Side-chain replacements in a nanobody modelled against a Flavobacteriales DUF2693 protein

Target, a DUF2693 domain-containing protein from a Flavobacteriales bacterium, possibly one domain of it: MNLVKETVAQMKGIPEEKELVEALQKAIFEITFNKLDGEERIMTCTKITDMIPEESRPKTDKKAKEGTVTVWDINAKGWRSFRYDRVTKAVPCIF

Starting nanobody (VHH), the binder: DVQLVESGGGLVQPGGSLRLSCAASESILGIYHVAWYRQGPGEQRELVAVILKNGNTLYADSVKGRFTISRDNAKNMVYLLMSNLRPEDTAVYYCNRSVTAPWGQGTQVTVSS

Modelled complex:
Amino acid sequence: MNLVKETVAQMKGIPEEKELVEALQKAIFEITFNKLDGEERIMTCTKITDMIPEESRPKTDKKAKEGTVTVWDINAKGWRSFRYDRVTKAVPCIF
Amino acid sequence: DVQLVESGGGLVQPGGSLRLSCAASESILGIYHVAWYRQGPGEQRELVAVILKNGNTLYADSVKGRFTISRDNAKNMVYLLMSNLRPEDTAVYYCNRSVTAPWGQGTQVTVSS
């Protein structure tokens, strides 16, 4: 926890895609991104396995499509993917 | 400059219940996500439960079905109701509102026969 808190607290702006995916495995984020229709969305999401309902956890280690990030949308209670290149803000809020 | 103060810890037998309180120095509910964490002896601090600013809740597997996080906006309080306590729940419990906020002193929970 302390090491994870230090790592997440040092993140500024939008991390590189790999770093964001790794940080999502350790923290809850508020991600702002533009959808294809131009609408801006703010999503509270995570990849922390322990925080995802057991029945919804991935059964296999399938890789995401290049340029996309797949996360658990906490408020919608479901998986969502977004294009990394459409992210406008990434704020860690809980770790 | 919102301060959070933990209280309500104590000694309890296995199977018992305890309610922890997280008192905020000013109105924070609806503005911040608030989470409870715990740290056992020689262990890393771990996330236990979260209440989001919109009121939605999230729990670690180890406490699902036994712990309930809640809040009282009028009193600027966040609570952690702990039921069916086990010796492995023994820890110092902390509440916090952001990745950058300082930790409080915490409140000790000891589950022992």

The site combined target strand residues, including E30 and P92 to I94, with the adjoining F95, a helix bearing D50 and M51, and a loop bearing I74 and N75. The binder met it with all three CDR loops and part of its framework. All structures and binding effects here are model predictions, not experimental findings.

Numbering is sequential along each chain, and residues belong to the binder unless marked as the target's. Each step was made from, and compared with, the best design so far, called the reference.

Step 1 was L58V+N96Y. In CDR2, L58 packed against target M51 and I74, while N96 in CDR3 only grazed target K5. With these replacements, the complex was predicted to stay about as stable as before, and the reference was kept. V58 lost target I74, while Y96 hydrogen-bonded to target K5 and lay against target F95. Loss and gain may have cancelled.

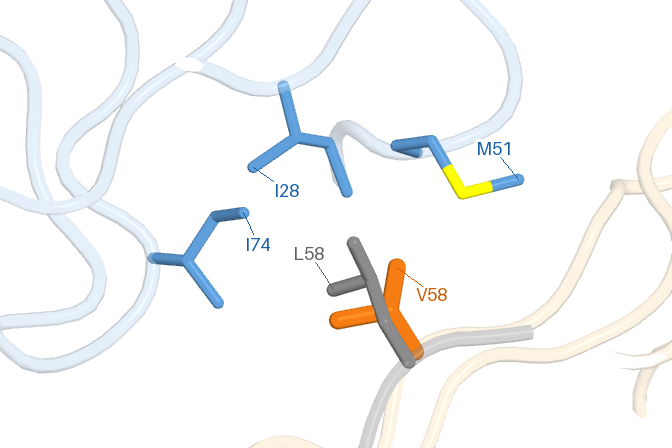
L58V near target I28, M51 and I74, with the old side chain gray, the new one orange and target residues blue. In every panel, a dashed line is a polar contact in that particular model; only those that persist from model to model count as bonds in the text.

Step 2 was H33Y+Y59V. H33 in CDR1 hydrogen-bonded to target E30 and rested on target C93 and I94; Y59 in CDR2 brushed target D50 and M51. The modelled result was a far worse binder, with no reliable placement on the target. Tyrosine may not have suited the histidine's niche, although Y59V could also have been responsible.

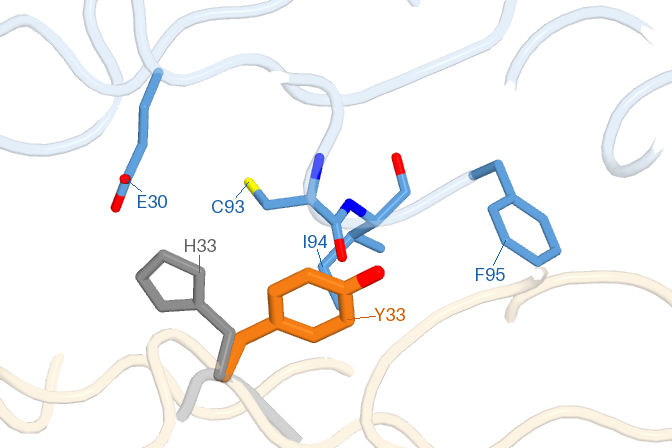
H33Y laid onto the earlier pose, with target E30, C93, I94 and F95.

Step 3 was N56S+T100P. N56 in CDR2 hydrogen-bonded to target N75, and T100 in CDR3 had no stable contact. The pair was expected to improve binding greatly and became the reference. S56 kept the bond, and P100 made no stable contact either. Elsewhere, D61 and K64 formed hydrogen bonds to the backbones of target D50 and I52, respectively, and S98 met target C93. An unfavorable approach of D61 to the like-charged target D50 disappeared, as did a salt bridge from K53 to target E30. Proline may have stiffened CDR3, but neither replacement was tested alone.

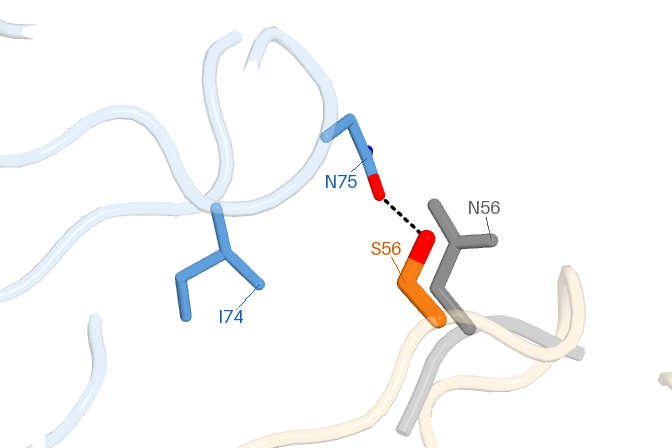
N56S with target I74 and N75.

Step 4 was L58I alone, at the leucine lying on target M51 and I74. It was predicted to leave binding about as it was and was not adopted. Isoleucine reached both residues, suggesting that this hydrophobic patch accepted either isomer.

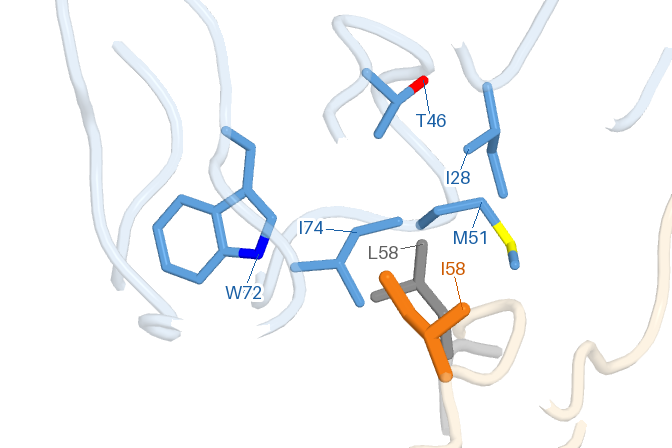
L58I among target I28, M51, W72 and I74.

Step 5 was V99Y, at a CDR3 valine that by then had no stable target contact. Owing to V99Y, the modelled complex strengthened, and this became the reference. Y99 packed against target E30, V91 and C93, hydrogen-bonded to target E30, and paired its backbone with that of target C93. The larger ring probably reached strand surface that valine could not, outweighing contacts lost by H33 and A35.

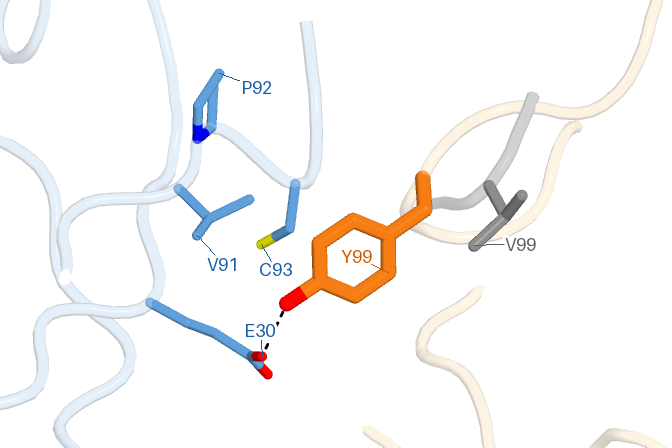
V99Y with target E30, V91, P92 and C93.

Step 6 was L52G+Y99L. L52 in CDR2 lay against target T44 and I74, and Y99 held target E30, V91 and C93. The prediction was a far worse binder. G52 had no stable contact, and L99 only skimmed target C93. Removing two packing groups probably cost more than a new hydrogen bond from H33 to target T44 returned.

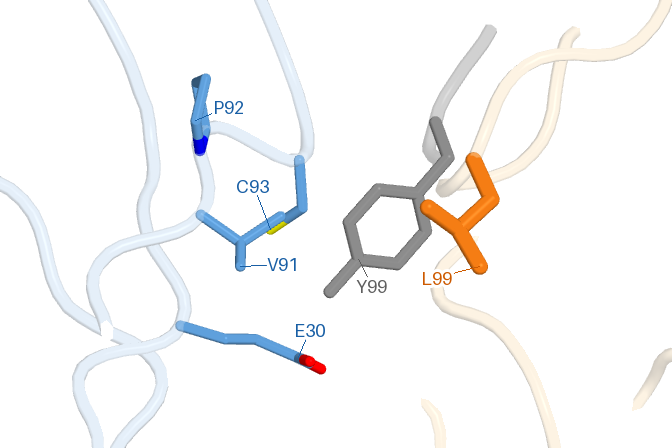
Y99L with target E30, V91, P92 and C93.

Step 7 was Y59R+Y99T, replacing one tyrosine at the edge of target D50 and M51 and another on the target strands. The pair was expected to weaken binding. R59 remained peripheral, T99 lost the tyrosine's contacts, and D61 drew near the like-charged target E54. The loss at position 99 was a plausible cause, though not isolated.

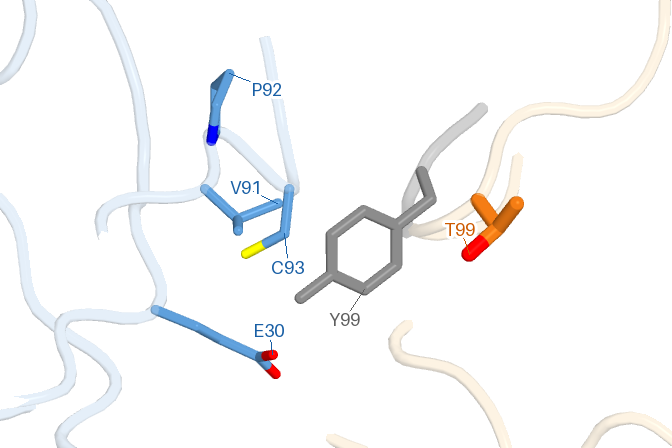
Y99T with target E30, V91, P92 and C93.

Step 8 was A35I, at a CDR1 alanine that lightly touched target I94. Owing to A35I, the predicted complex weakened sharply. I35 did pack on target I94, but H33 lost its bond to target E30, L47 lost target I94, and V50 lost target I28. The added bulk probably wedged the surfaces apart.

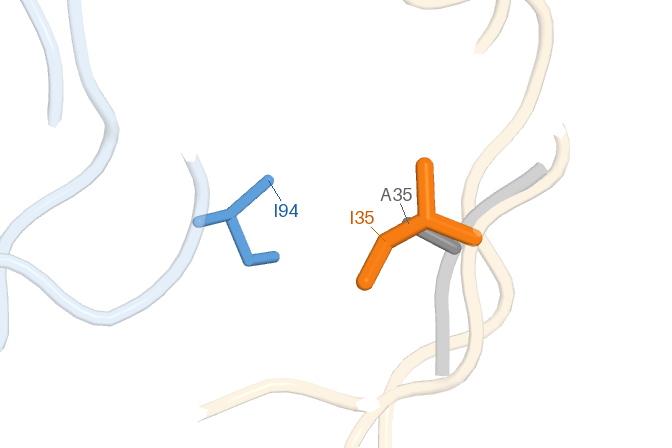
A35I with target I94.

Step 9 was N54G+L58I. N54 in CDR2 hydrogen-bonded to target N75, and L58 covered target M51 and I74. The model gave a better binder, and both replacements were carried into the reference. I58 kept the leucine's contacts, while G54 made no stable one. Since L58I had been neutral on an earlier reference, N54G was the likelier contributor. The contacts did not explain the gain; glycine may have eased a turn in CDR2.

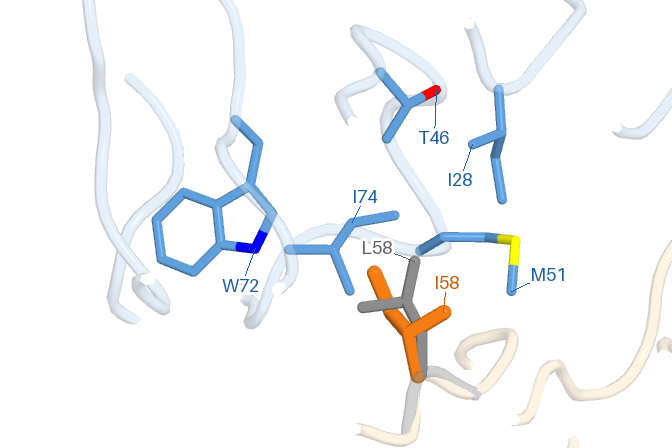
L58I beside target I28, M51, W72 and I74.

Step 10 was I28S+H33N, both in CDR1. I28 had no stable contact, whereas H33 bonded to target E30 and leaned on target I94. The pair was expected to weaken binding. S28 stayed clear of the target and N33 kept target I94, but both positions 33 and 99 lost target E30. Asparagine may have been too short to reach the carboxylate, though I28S could have altered the loop.

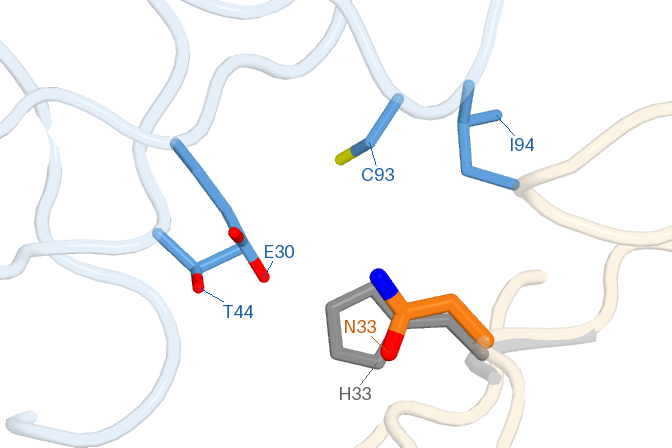
H33N with target E30, T44, C93 and I94.

Step 11 was A35F+S98N. A35 grazed target I94, and S98 in CDR3 sat against target C93 and I94. Owing to the pair, the modelled complex weakened severely and had no dependable binding orientation. Both side chains had grown beside the same target residue, so crowding was likely, consistent with A35I.

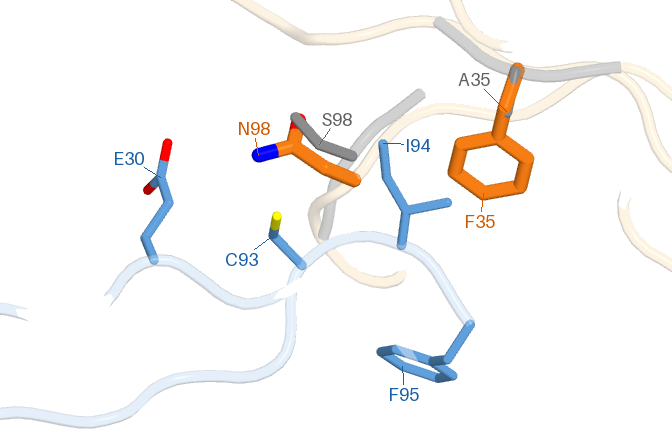
A35F+S98N laid onto the earlier pose, with target E30, C93, I94 and F95.

Step 12 was Y59R+P100A. Y59 brushed target D50 and M51, and P100 now rested on target F95. The prediction was a far worse binder. R59 was again peripheral and A100 scarcely reached target F95. Despite some gains elsewhere, S98 lost its packing and Y99 its bond to target E30. This suggested that proline had helped position CDR3, although a cost from Y59R could not be excluded.

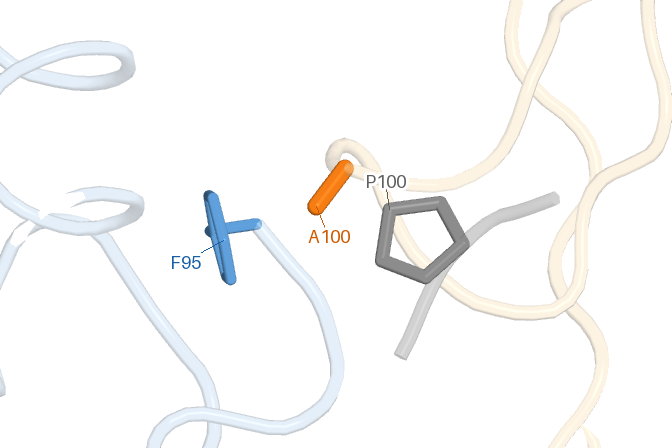
P100A with target F95, the old binder laid onto the new pose.

Step 13 was H33S+Y99I, replacing two residues that each hydrogen-bonded to target E30 and packed on the nearby strand. The pair was expected to weaken binding greatly, and the model could not place the variant with confidence. Losing both rings probably left this part of the site without an anchor.

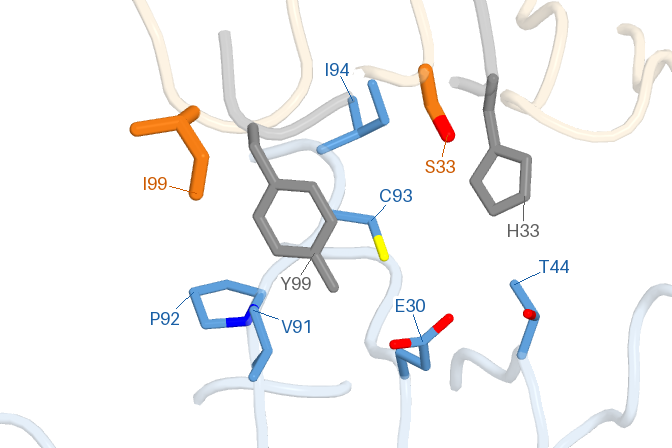
H33S+Y99I with target E30, T44, V91, C93 and I94.

Step 14 was V50A+Y99F. V50 in CDR2 packed against target I28 and I94, and Y99 against target E30, V91 and C93. Owing to the pair, the predicted complex weakened sharply. F99 retained everything but the hydrogen bond to target E30, while A50 only brushed target I94. D61 lost its backbone bond to target D50, and their like charges drew close. A cavity at position 50, the missing hydroxyl, or both could have been responsible.

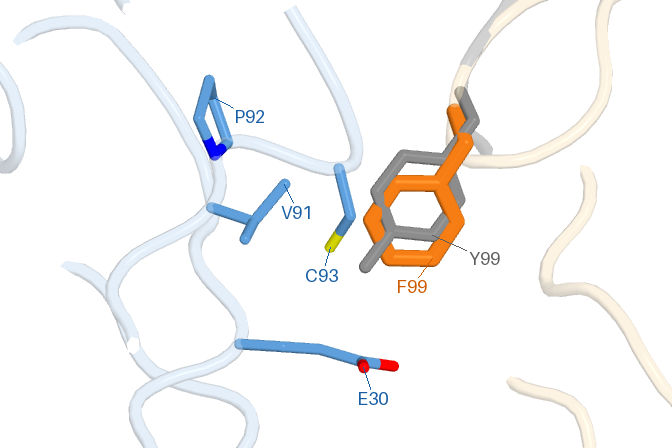
Y99F with target E30, V91, P92 and C93.

Step 15 was A35F+P100W, at the alanine beside target I94 and the proline on target F95. The modelled result was a far worse binder with no settled position. Bulk at position 35 was again a likely cause, which left the effect of tryptophan unresolved.

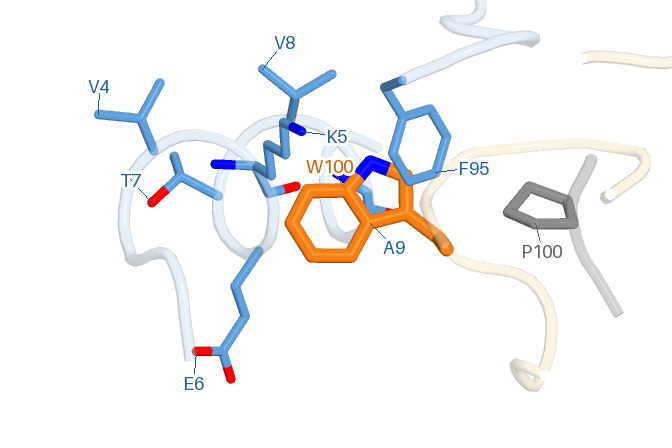
P100W laid onto the earlier pose, with target V4 to A9 and F95.

Step 16 was V50I, adding one carbon to the valine against target I28 and I94. It was expected to weaken binding greatly. I50 kept only target I94. Hydrogen bonds from H33 to target E30 and from S56 to target N75 broke, and L52 left target T44. The space probably fitted valine so closely that a slightly larger group displaced the binder.

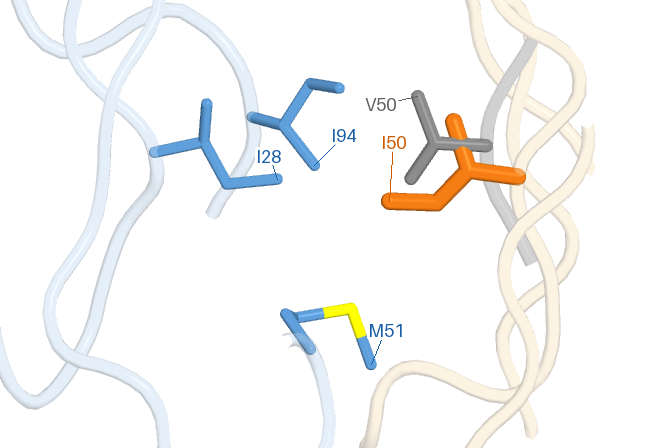
V50I with target I28, M51 and I94.

Step 17 was Y99F alone, removing the hydroxyl from the ring on target E30, V91 and C93. The complex was predicted to stay about as stable as before, and tyrosine was retained. F99 kept the packing and backbone bond without the hydrogen bond to target E30. The ring therefore seemed to matter more than the hydroxyl, pointing to V50A as the main cost in step 14.

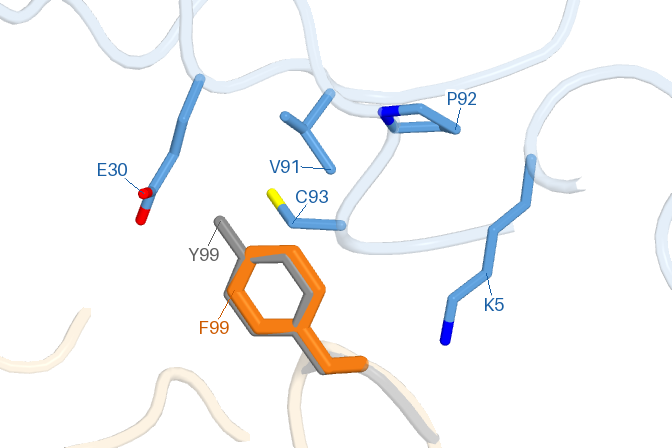
Y99F with target K5, E30, V91, P92 and C93.

Step 18 was L52P+T57N, both in CDR2. L52 lay on target T44 and I74, and T57 grazed target K77. The prediction was a far worse binder that could not be reliably placed. Proline may have removed the leucine's packing and distorted the backbone, but T57N was not tested separately.

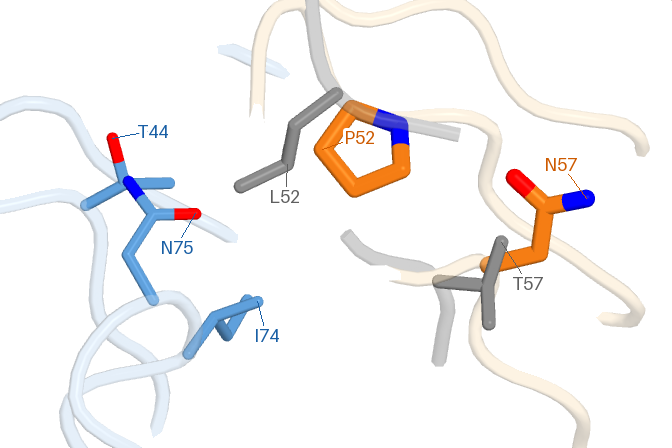
L52P+T57N with target T44, I74 and N75.

Step 19 was L52G+Y99F, at the leucine on target T44 and I74 and the tyrosine on target E30, V91 and C93. The pair was expected to weaken binding greatly, and no trustworthy arrangement emerged. Because Y99F alone had been neutral, L52G was the probable cause, through lost packing or a looser loop.

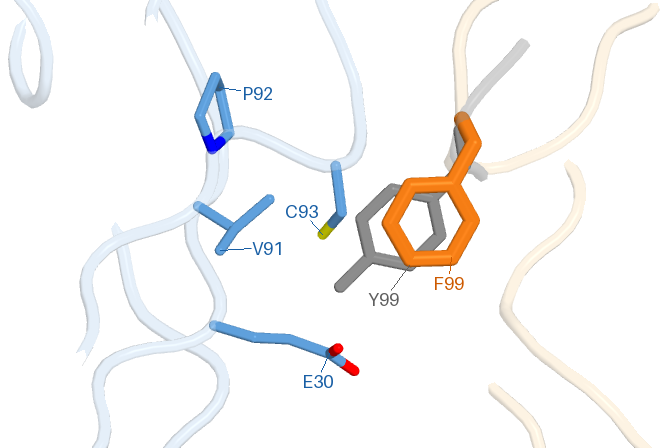
Y99F laid onto the earlier pose, with target E30, V91, P92 and C93.

The best design was the reference from step 9, carrying N54G+N56S+L58I+V99Y+T100P. It was predicted to bind far better than the start, with a confidently modelled interface.

Final nanobody: DVQLVESGGGLVQPGGSLRLSCAASESILGIYHVAWYRQGPGEQRELVAVILKGGSTIYADSVKGRFTISRDNAKNMVYLLMSNLRPEDTAVYYCNRSYPAPWGQGTQVTVSS

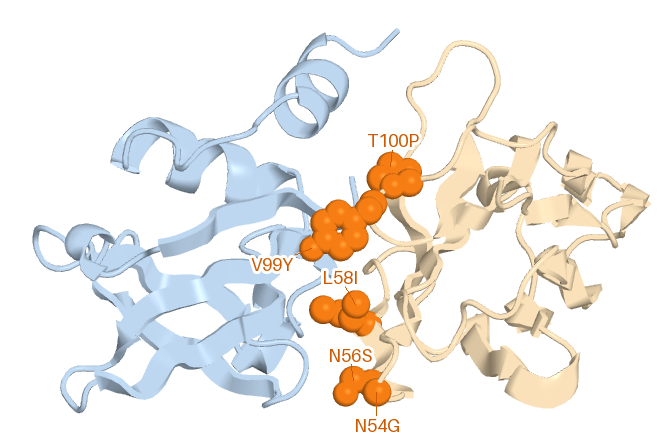
The final complex, with the target pale blue, the binder pale orange and side chains differing from the start as orange spheres.

The predictions favored closely fitted hydrophobic packing on this target: valine at 50 against target I28 and I94, leucine at 52 against target T44 and I74, and leucine or isoleucine at 58 against target M51 and I74. Position 99 did best with an aromatic ring, tyrosine or phenylalanine, on target E30, V91 and C93. Paired replacements gave less certain support for histidine at 33 bonding to target E30, serine at 56 bonding to target N75, glycine at 54, a small residue at 98 and proline at 100. Framework Y37, L47 and D61 contacted target F95, the target M51 and I94 patch, and target D50 and R57, respectively, but were never varied. The predictions argued against enlarging A35, making V50 larger or smaller, removing the L52 side chain, or giving up the ring at 99.